Side-chain replacements in a nanobody modelled against ribonuclease P protein

A tyrosine on a target helix marked the site, flanked by arginines and neighbouring a sheet studded with valines. The target was the ribonuclease P protein component of a Peptococcaceae bacterium, and the binder was a 121-residue nanobody. All structures were modelled, and each effect reported here came from a computed assessment of the interface, not from measurement.

Target sequence: MGCFNILKKRRDFRKTYAGGKVVADGHLVIYYKANNLGISRFGFSVSKKVGCAVKRNKVRRILKEICRKNQEKFLNGRDYVIVSRPGIVGKSYQKVSEILLSNLRRLG

Starting nanobody: QVQLVESGGRLVQTGGSLRLSCAASGDTDNILMVGWFRQAPGKEREFVAAIHWLVDFAYYADSVAGRFTISRDNAKNTVALQMNSLKPEDTAIYYCAARLLSGTASEYAYWGQGTQVTVSS

Structure prediction before any mutation:
């Protein structure tokens, strides 16, 4: 299991939102932007429409774990921000994994 | 397809405050970001502020940080720009613009007609 790097700084979220490419469906929006770090970093944001803080934290944890386990399927050297939409609510880990990973085939 | 209409631009004194509004209609369910841009006479259009439509994230140009606040009301499909401590250099036409999921999601593809803000000394 390799290092899994989290995008934490507000400035880095801003750069990714402002200048990044986007892949999306009814459940997730994935922003991604090349960095000059030689590694990929992952940020997570959950719409308040998903629910209370407990529900949002659960969704965030699920997305984080999917990304951690599947790092090799992402383009390297990118900052990613994954935004969950309300349609994700109530879906199992396996279903969320299918949704997220299917969107990765659309990365360019 | 989204239509954007700005309102609220007017003449104000230096140090004053003004609130701009942007009303969105059409395919508003696909909005990702709404931004405010401005263009002063003889200058290029410049970024002012943007807000994410889905999550609580907003950001600002350095020139307005701390003075301007962007907010949204998803129920009314509106975005507001509260402008405090106004300076003559804030004089410009202010435009509302949107990024949508469809099309070229990395660009602001939909723009309003603009609203004039004039700050007098």

Numbering was sequential along each chain, not by an antibody scheme. Initially, the binder's CDR2 loop met the target helix bearing Tyr17 and the strand around Ser45, with further contacts from CDR1 and CDR3. Each variant was made from, and compared with, the best design so far. Replacements always refer to the binder.

The combination of Leu54→Tyr, Asp56→Trp and Phe57→Glu in CDR2 with Ala105→Lys in CDR3 was predicted to bind far worse, and no reliable complex emerged. Binder Leu54 had rested on target Val83, Asp56 had formed a salt bridge with target Lys48, and Ala105 had touched target Val22. Binder Phe57 had lain against target Arg10, Phe13, Arg14 and Tyr17. Glutamate would complement the arginines' charge but could hardly reproduce that broad nonpolar contact.

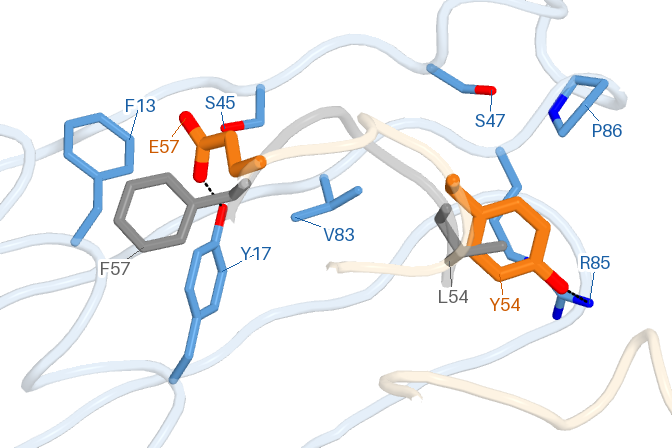
Leu54→Tyr and Phe57→Glu near target Phe13, Tyr17, Ser47 and Val83, with old side chains gray, new ones orange and target residues blue. Only one of the repeated predictions is pictured each time, with dashes for its possible hydrogen bonds; only those that persist from model to model count as bonds in the text.

Predicted binding was also greatly reduced by Tyr59→Glu in CDR2 with Arg99→Trp in CDR3, which left the placement uncertain. Binder Tyr59 had covered target Arg14 and Ala18, while Arg99 had hydrogen-bonded to the backbone of target Tyr17. Losing either the ring or arginine's flexible reach could have been responsible.

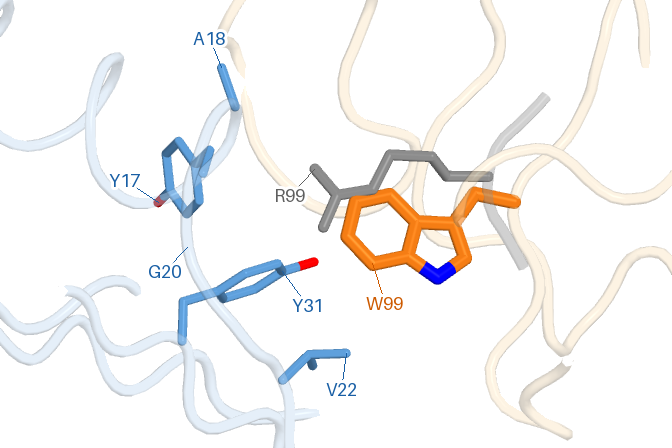
Arg99→Trp beside target Tyr17, Ala18 and Gly20.

A variant with Leu32→Val and Met33→Phe in CDR1 and Ser102→Thr and Ser106→Gly in CDR3 was predicted to bind better and became the best design so far. Binder Met33 had lacked a stable partner, whereas phenylalanine reached target Tyr17 and Tyr31, suggesting a favorable aromatic cluster. The shorter Val32 only grazed target Val29, and binder Thr102 and Gly106 made little or no contact. Binder Arg99 gained a hydrogen bond to the backbone of target Gly20, and the backbone of framework Tyr60 gained one to target Arg14. No replacement could be credited alone.

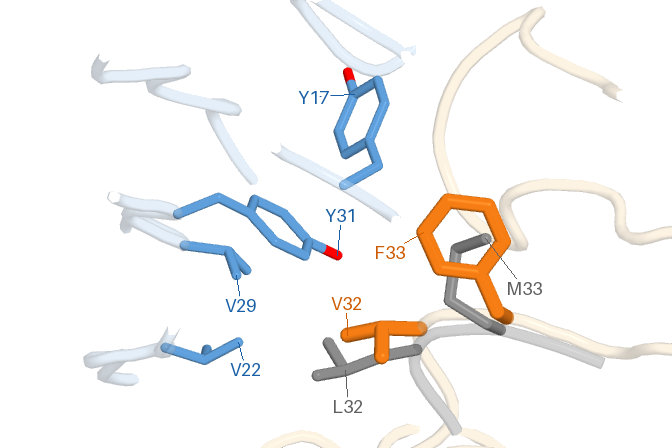
Leu32→Val and Met33→Phe near target Tyr17, Val29 and Tyr31.

Phe57→Lys with Ala105→Pro was predicted to be strongly deleterious and yielded no dependable structure. Binder Ala105 had by then only brushed target Gly19 to Lys21. Lysine would put a positive charge where the ring had lain against target Arg10 and Arg14, making position 57 the likelier cause.

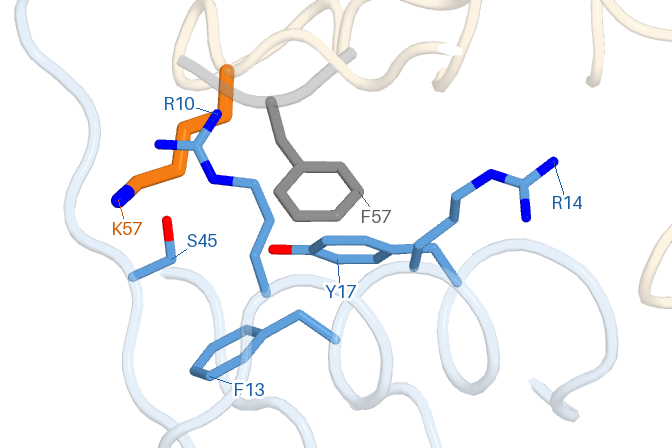
Phe57→Lys among target Arg10, Phe13, Arg14 and Tyr17.

Thr28→Ile, Val32→Leu, Phe33→Met and Val55→Thr together sharply reduced predicted binding. Binder position 28 stayed off the interface, and the restored Leu32 touched more of the target sheet, but Met33 lost both target tyrosines. The polar Thr55 made only glancing contacts where valine had fitted against target Ser45 and Val46. These losses apparently outweighed gains that included a backbone hydrogen bond between binder Leu54 and target Lys48.

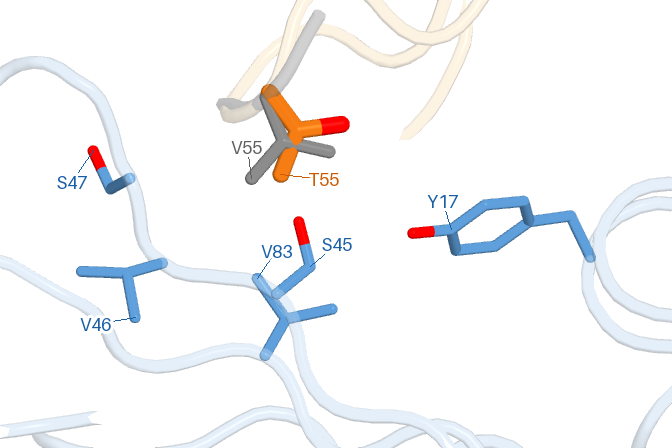
Val55→Thr near target Ser45, Val46 and Ser47.

The pair Phe33→Leu and Arg99→Glu was predicted to bind much worse, with no well-defined complex. Leucine removed the ring that had met target Tyr17 and Tyr31. Glutamate could not donate hydrogen bonds to the backbone carbonyls of target Tyr17 and Gly20, as arginine presumably had.

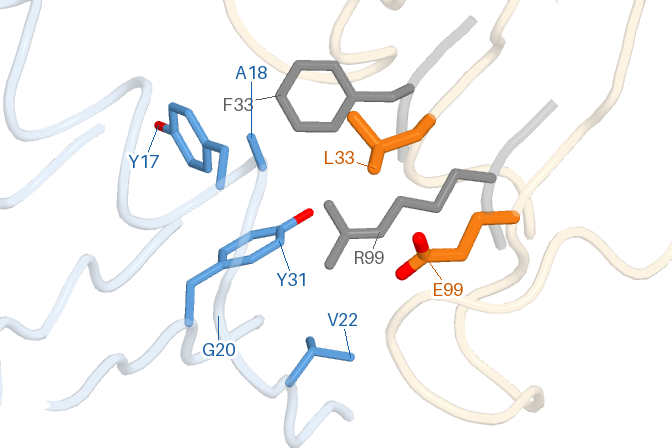
Arg99→Glu and Phe33→Leu near target Tyr17, Gly20 and Tyr31.

Phe57→Tyr with Leu101→Ile was predicted to be highly deleterious. Tyrosine kept all four of phenylalanine's partners and added hydrogen bonds to the backbone of target Arg10 and Arg14. In CDR3, position 101 shifted from target Val29 to Ala24, while binder Val55 lost target Val46. These contacts did not explain so large a decline.

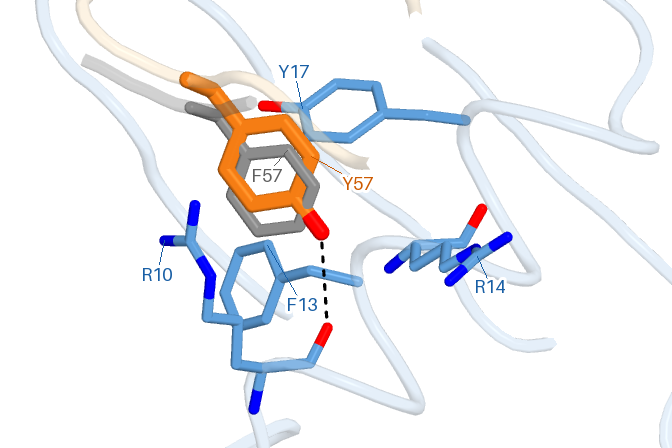
Phe57→Tyr against target Arg10, Phe13, Arg14 and Tyr17.

With Val55→Leu and Tyr59→Leu, predicted binding fell steeply and the binder could not be placed reliably. Leucine may have been too long for valine's space at target Ser45 and Val46, or a poor substitute for the flat ring over target Arg14 and Ala18.

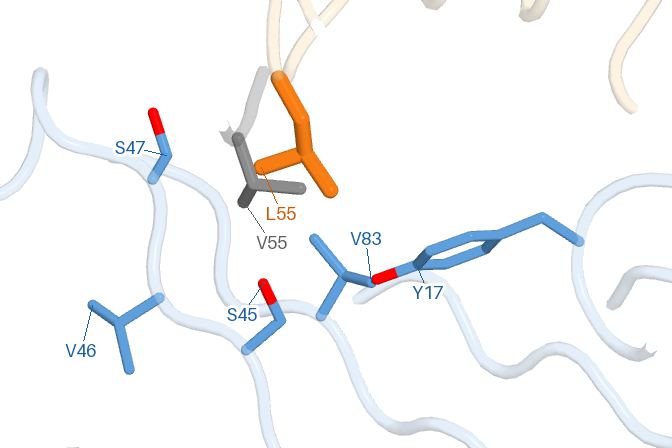
Val55→Leu near target Tyr17, Ser45 and Val46.

Combining Phe33→Leu, Asp56→Gln, Arg99→Phe and Leu101→Phe gave far worse predicted binding and no trustworthy arrangement. The variant gave up the ring at the target tyrosines, the charge paired with target Lys48 and arginine's hydrogen-bond donors. It also enlarged the side chain that had met target Val29, so several causes were plausible.

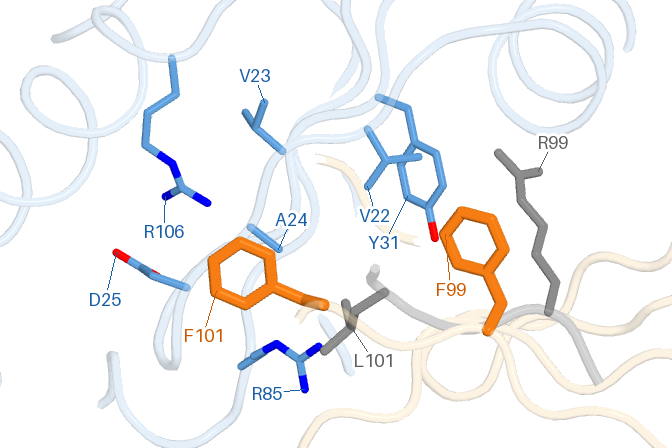
Leu101→Phe and Arg99→Phe near target Val22, Ala24 and Tyr31.

Leu54→Arg with Phe57→Tyr was predicted to bind far worse, and the geometry remained uncertain. Binder Leu54 had nestled against target Val83 and Arg85, its backbone hydrogen-bonded to target Ser47. Arginine there risked repulsion from target Arg85, although Tyr57 had already appeared in one unfavorable variant.

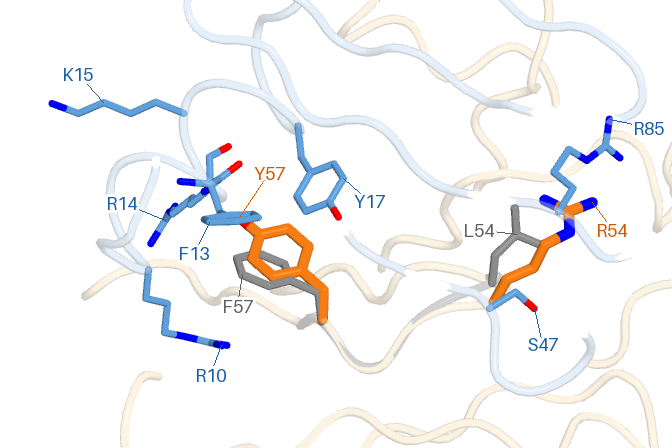
Phe57→Tyr and Leu54→Arg near target Arg14, Tyr17 and Arg85, with the variant superimposed on the earlier design's pose.

Leu54→Gly with Arg99→Asp greatly reduced predicted binding, without a credible complex. Glycine offered no side chain to cover target Val83, and aspartate was short and unable to donate hydrogen bonds to the target backbone.

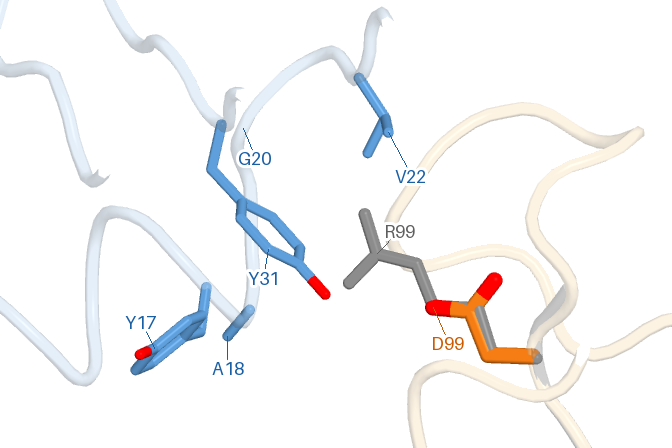
Arg99→Asp near target Tyr17 and Gly20, with the variant overlaid on the earlier design's pose.

Arg99→Tyr with Leu101→Phe was likewise predicted to be strongly deleterious, and no clear binding mode emerged. A single hydroxyl probably could not replace arginine's bonds to target Tyr17 and Gly20, and a ring at binder position 101 may have crowded the sheet near target Val29.

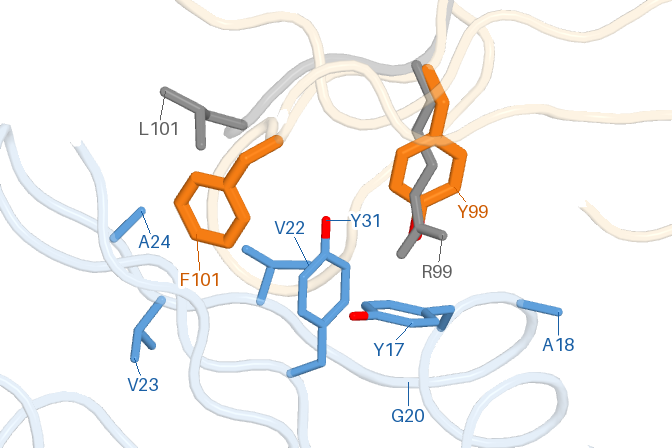
Leu101→Phe and Arg99→Tyr near target Tyr17, Gly20 and Ala24, with the variant placed in the earlier design's pose.

The variant carrying Phe33→Met and Ala58→Thr was predicted to bind worse. In CDR2, Thr58 kept alanine's backbone hydrogen bond to target Arg10 and added another bond to that residue. Methionine again failed to engage target Tyr17 and Tyr31, supporting the inference that the ring at binder position 33 mattered.

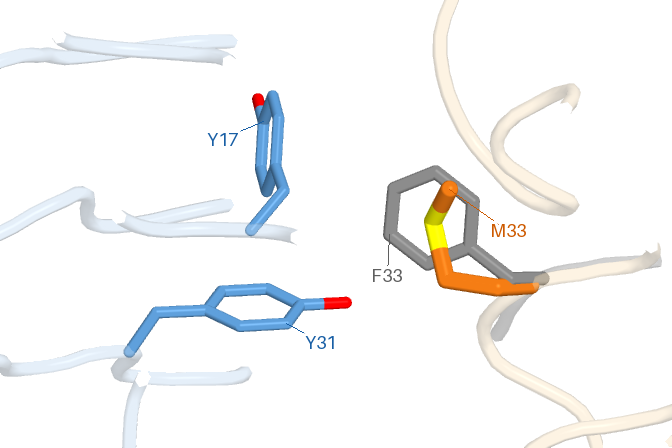
Phe33→Met beside target Tyr17 and Tyr31.

Leu54→Val, Phe57→Leu, Leu101→Val and Ala105→Met reduced predicted binding severely, leaving no convincing structure. The first three shrank side chains that had reached target Val83, Tyr17 and Val29, respectively, while methionine added bulk near target Gly20. All four were nonpolar, suggesting that hydrophobicity without matching shape was insufficient.

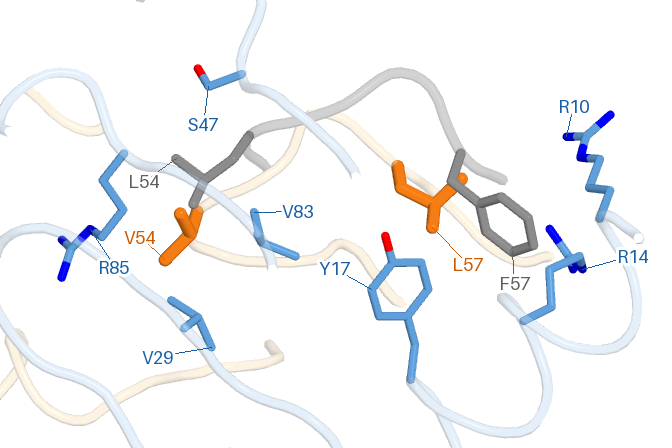
Leu54→Val and Phe57→Leu near target Arg14, Tyr17 and Val83.

Thr104→Arg with Ala105→Pro improved predicted binding, and both were carried forward. Proline settled against target Gly20 and Lys21, which alanine had only skimmed, and binder Leu101 regained contact with target Ala24. Position 104 had no lasting partner before or after. The compact proline ring plausibly suited this glycine-rich turn and stiffened CDR3, which pointed further to Lys57 as the problem in the earlier Pro105 variant.

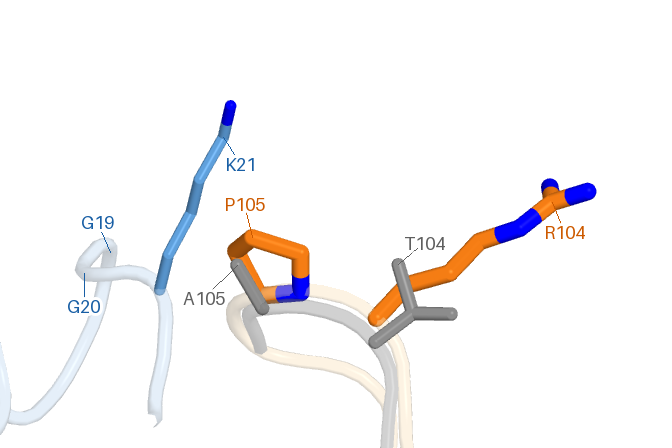
Ala105→Pro and Thr104→Arg near target Gly19, Gly20 and Lys21.

Leu101→Pro with Gly103→Asn was predicted to be beneficial, giving a new best design so far. Proline kept leucine's contact with target Ala24 but released target Val29, against which binder Val32 now sat firmly. Position 103 remained away from the target. Both replacements restricted backbone freedom, so a better-ordered CDR3 was one possible explanation.

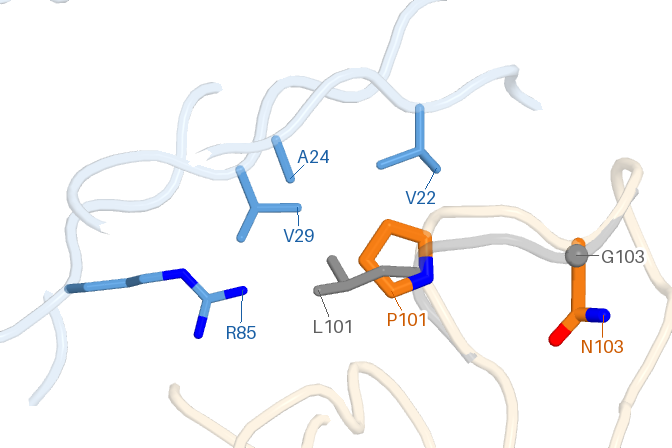
Leu101→Pro and Gly103→Asn near target Ala24 and Val29.

Predicted binding was reduced by Ala58→Ile with Gly106→Leu. Isoleucine preserved the backbone hydrogen bond to target Arg10. Binder Gly106 had by this stage formed a backbone-to-backbone hydrogen bond with target Ala18, which leucine exchanged for packing against Ala18 and Gly19. The absence of a side chain may have allowed the closer backbone approach.

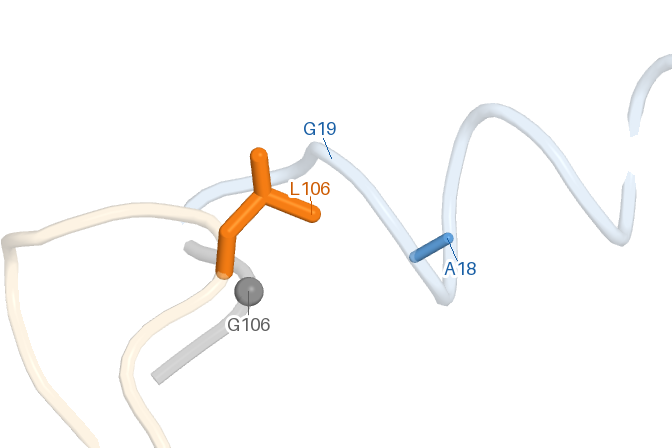
Gly106→Leu beside target Ala18 and Gly19.

Val32→Thr with His52→Tyr was predicted to bind far worse and could not be positioned with confidence. In CDR2, His52 had lain against both target Tyr17 and Tyr31 and hydrogen-bonded to the latter, a fit the larger tyrosine may have disrupted. Threonine also brought a hydroxyl to the nonpolar contact with target Val29.

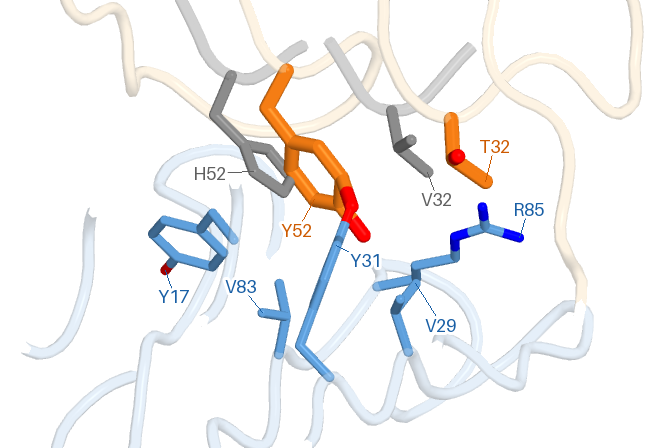
His52→Tyr and Val32→Thr near target Tyr17, Val29 and Tyr31.

Val55→Leu with Asp56→Tyr was predicted to be markedly deleterious. Leucine kept target Ser45 but traded Val46 and Ser47 for Tyr17 and Val83. Binder Asp56 had retained only slight contact with target Lys48, and tyrosine merely grazed target Lys49, which binder Arg72 now approached with like charge. Despite new hydrogen bonds to target Arg14, binder Val32, Phe33 and His52 each lost a packing partner, suggesting that the added bulk displaced neighbouring contacts.

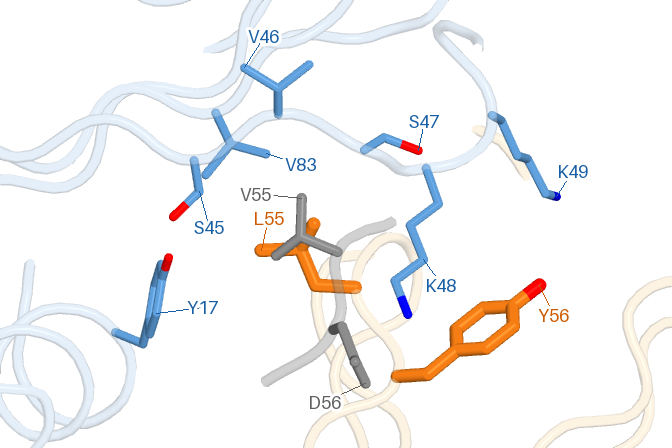
Val55→Leu and Asp56→Tyr near target Tyr17, Ser45, Lys48 and Lys49.

The best design overall carried Leu32→Val, Met33→Phe, Leu101→Pro, Ser102→Thr, Gly103→Asn, Thr104→Arg, Ala105→Pro and Ser106→Gly. It was predicted to bind far better than the starting nanobody, through a confidently modelled interface.

Final nanobody: QVQLVESGGRLVQTGGSLRLSCAASGDTDNIVFVGWFRQAPGKEREFVAAIHWLVDFAYYADSVAGRFTISRDNAKNTVALQMNSLKPEDTAIYYCAARLPTNRPGEYAYWGQGTQVTVSS

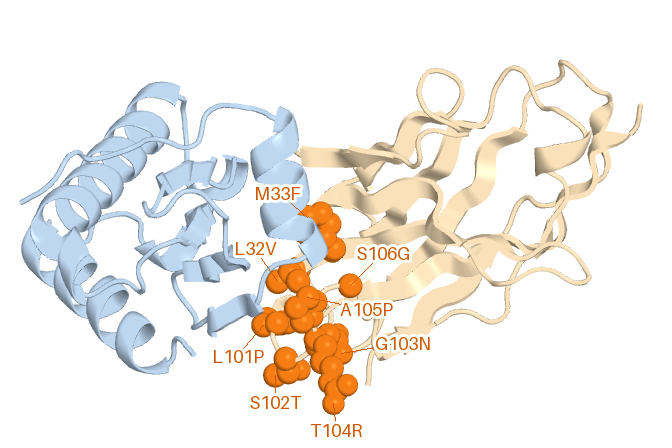
The final complex, with the target pale blue, the binder pale orange and side chains differing from the start as orange spheres.

Although no replacement was tested alone, the predictions favored rings around target Tyr17: binder Phe33 and His52, which also met target Tyr31, and Phe57 and Tyr59 along the helix. They favored closely fitting aliphatic side chains on the sheet, with binder Val32 at target Val29, Leu54 at target Val83 and Val55 at target Ser45 to Ser47. In CDR3, they favored Arg99 as a long donor to the target backbone, compact prolines at 101 and 105, and glycine at 106 beside target Ala18.

The changes to avoid were those that removed or enlarged these rings, replaced binder Arg99, altered the size or polarity of binder Leu54 or Val55, or added bulk at binder positions 56, 58 or 106. Despite the site's many positive charges, every variant that introduced an acidic residue at the cost of a ring or Arg99 was predicted to bind far worse. The predictions favored matching shape and hydrogen bonds involving the backbone over simply opposing the target's charge.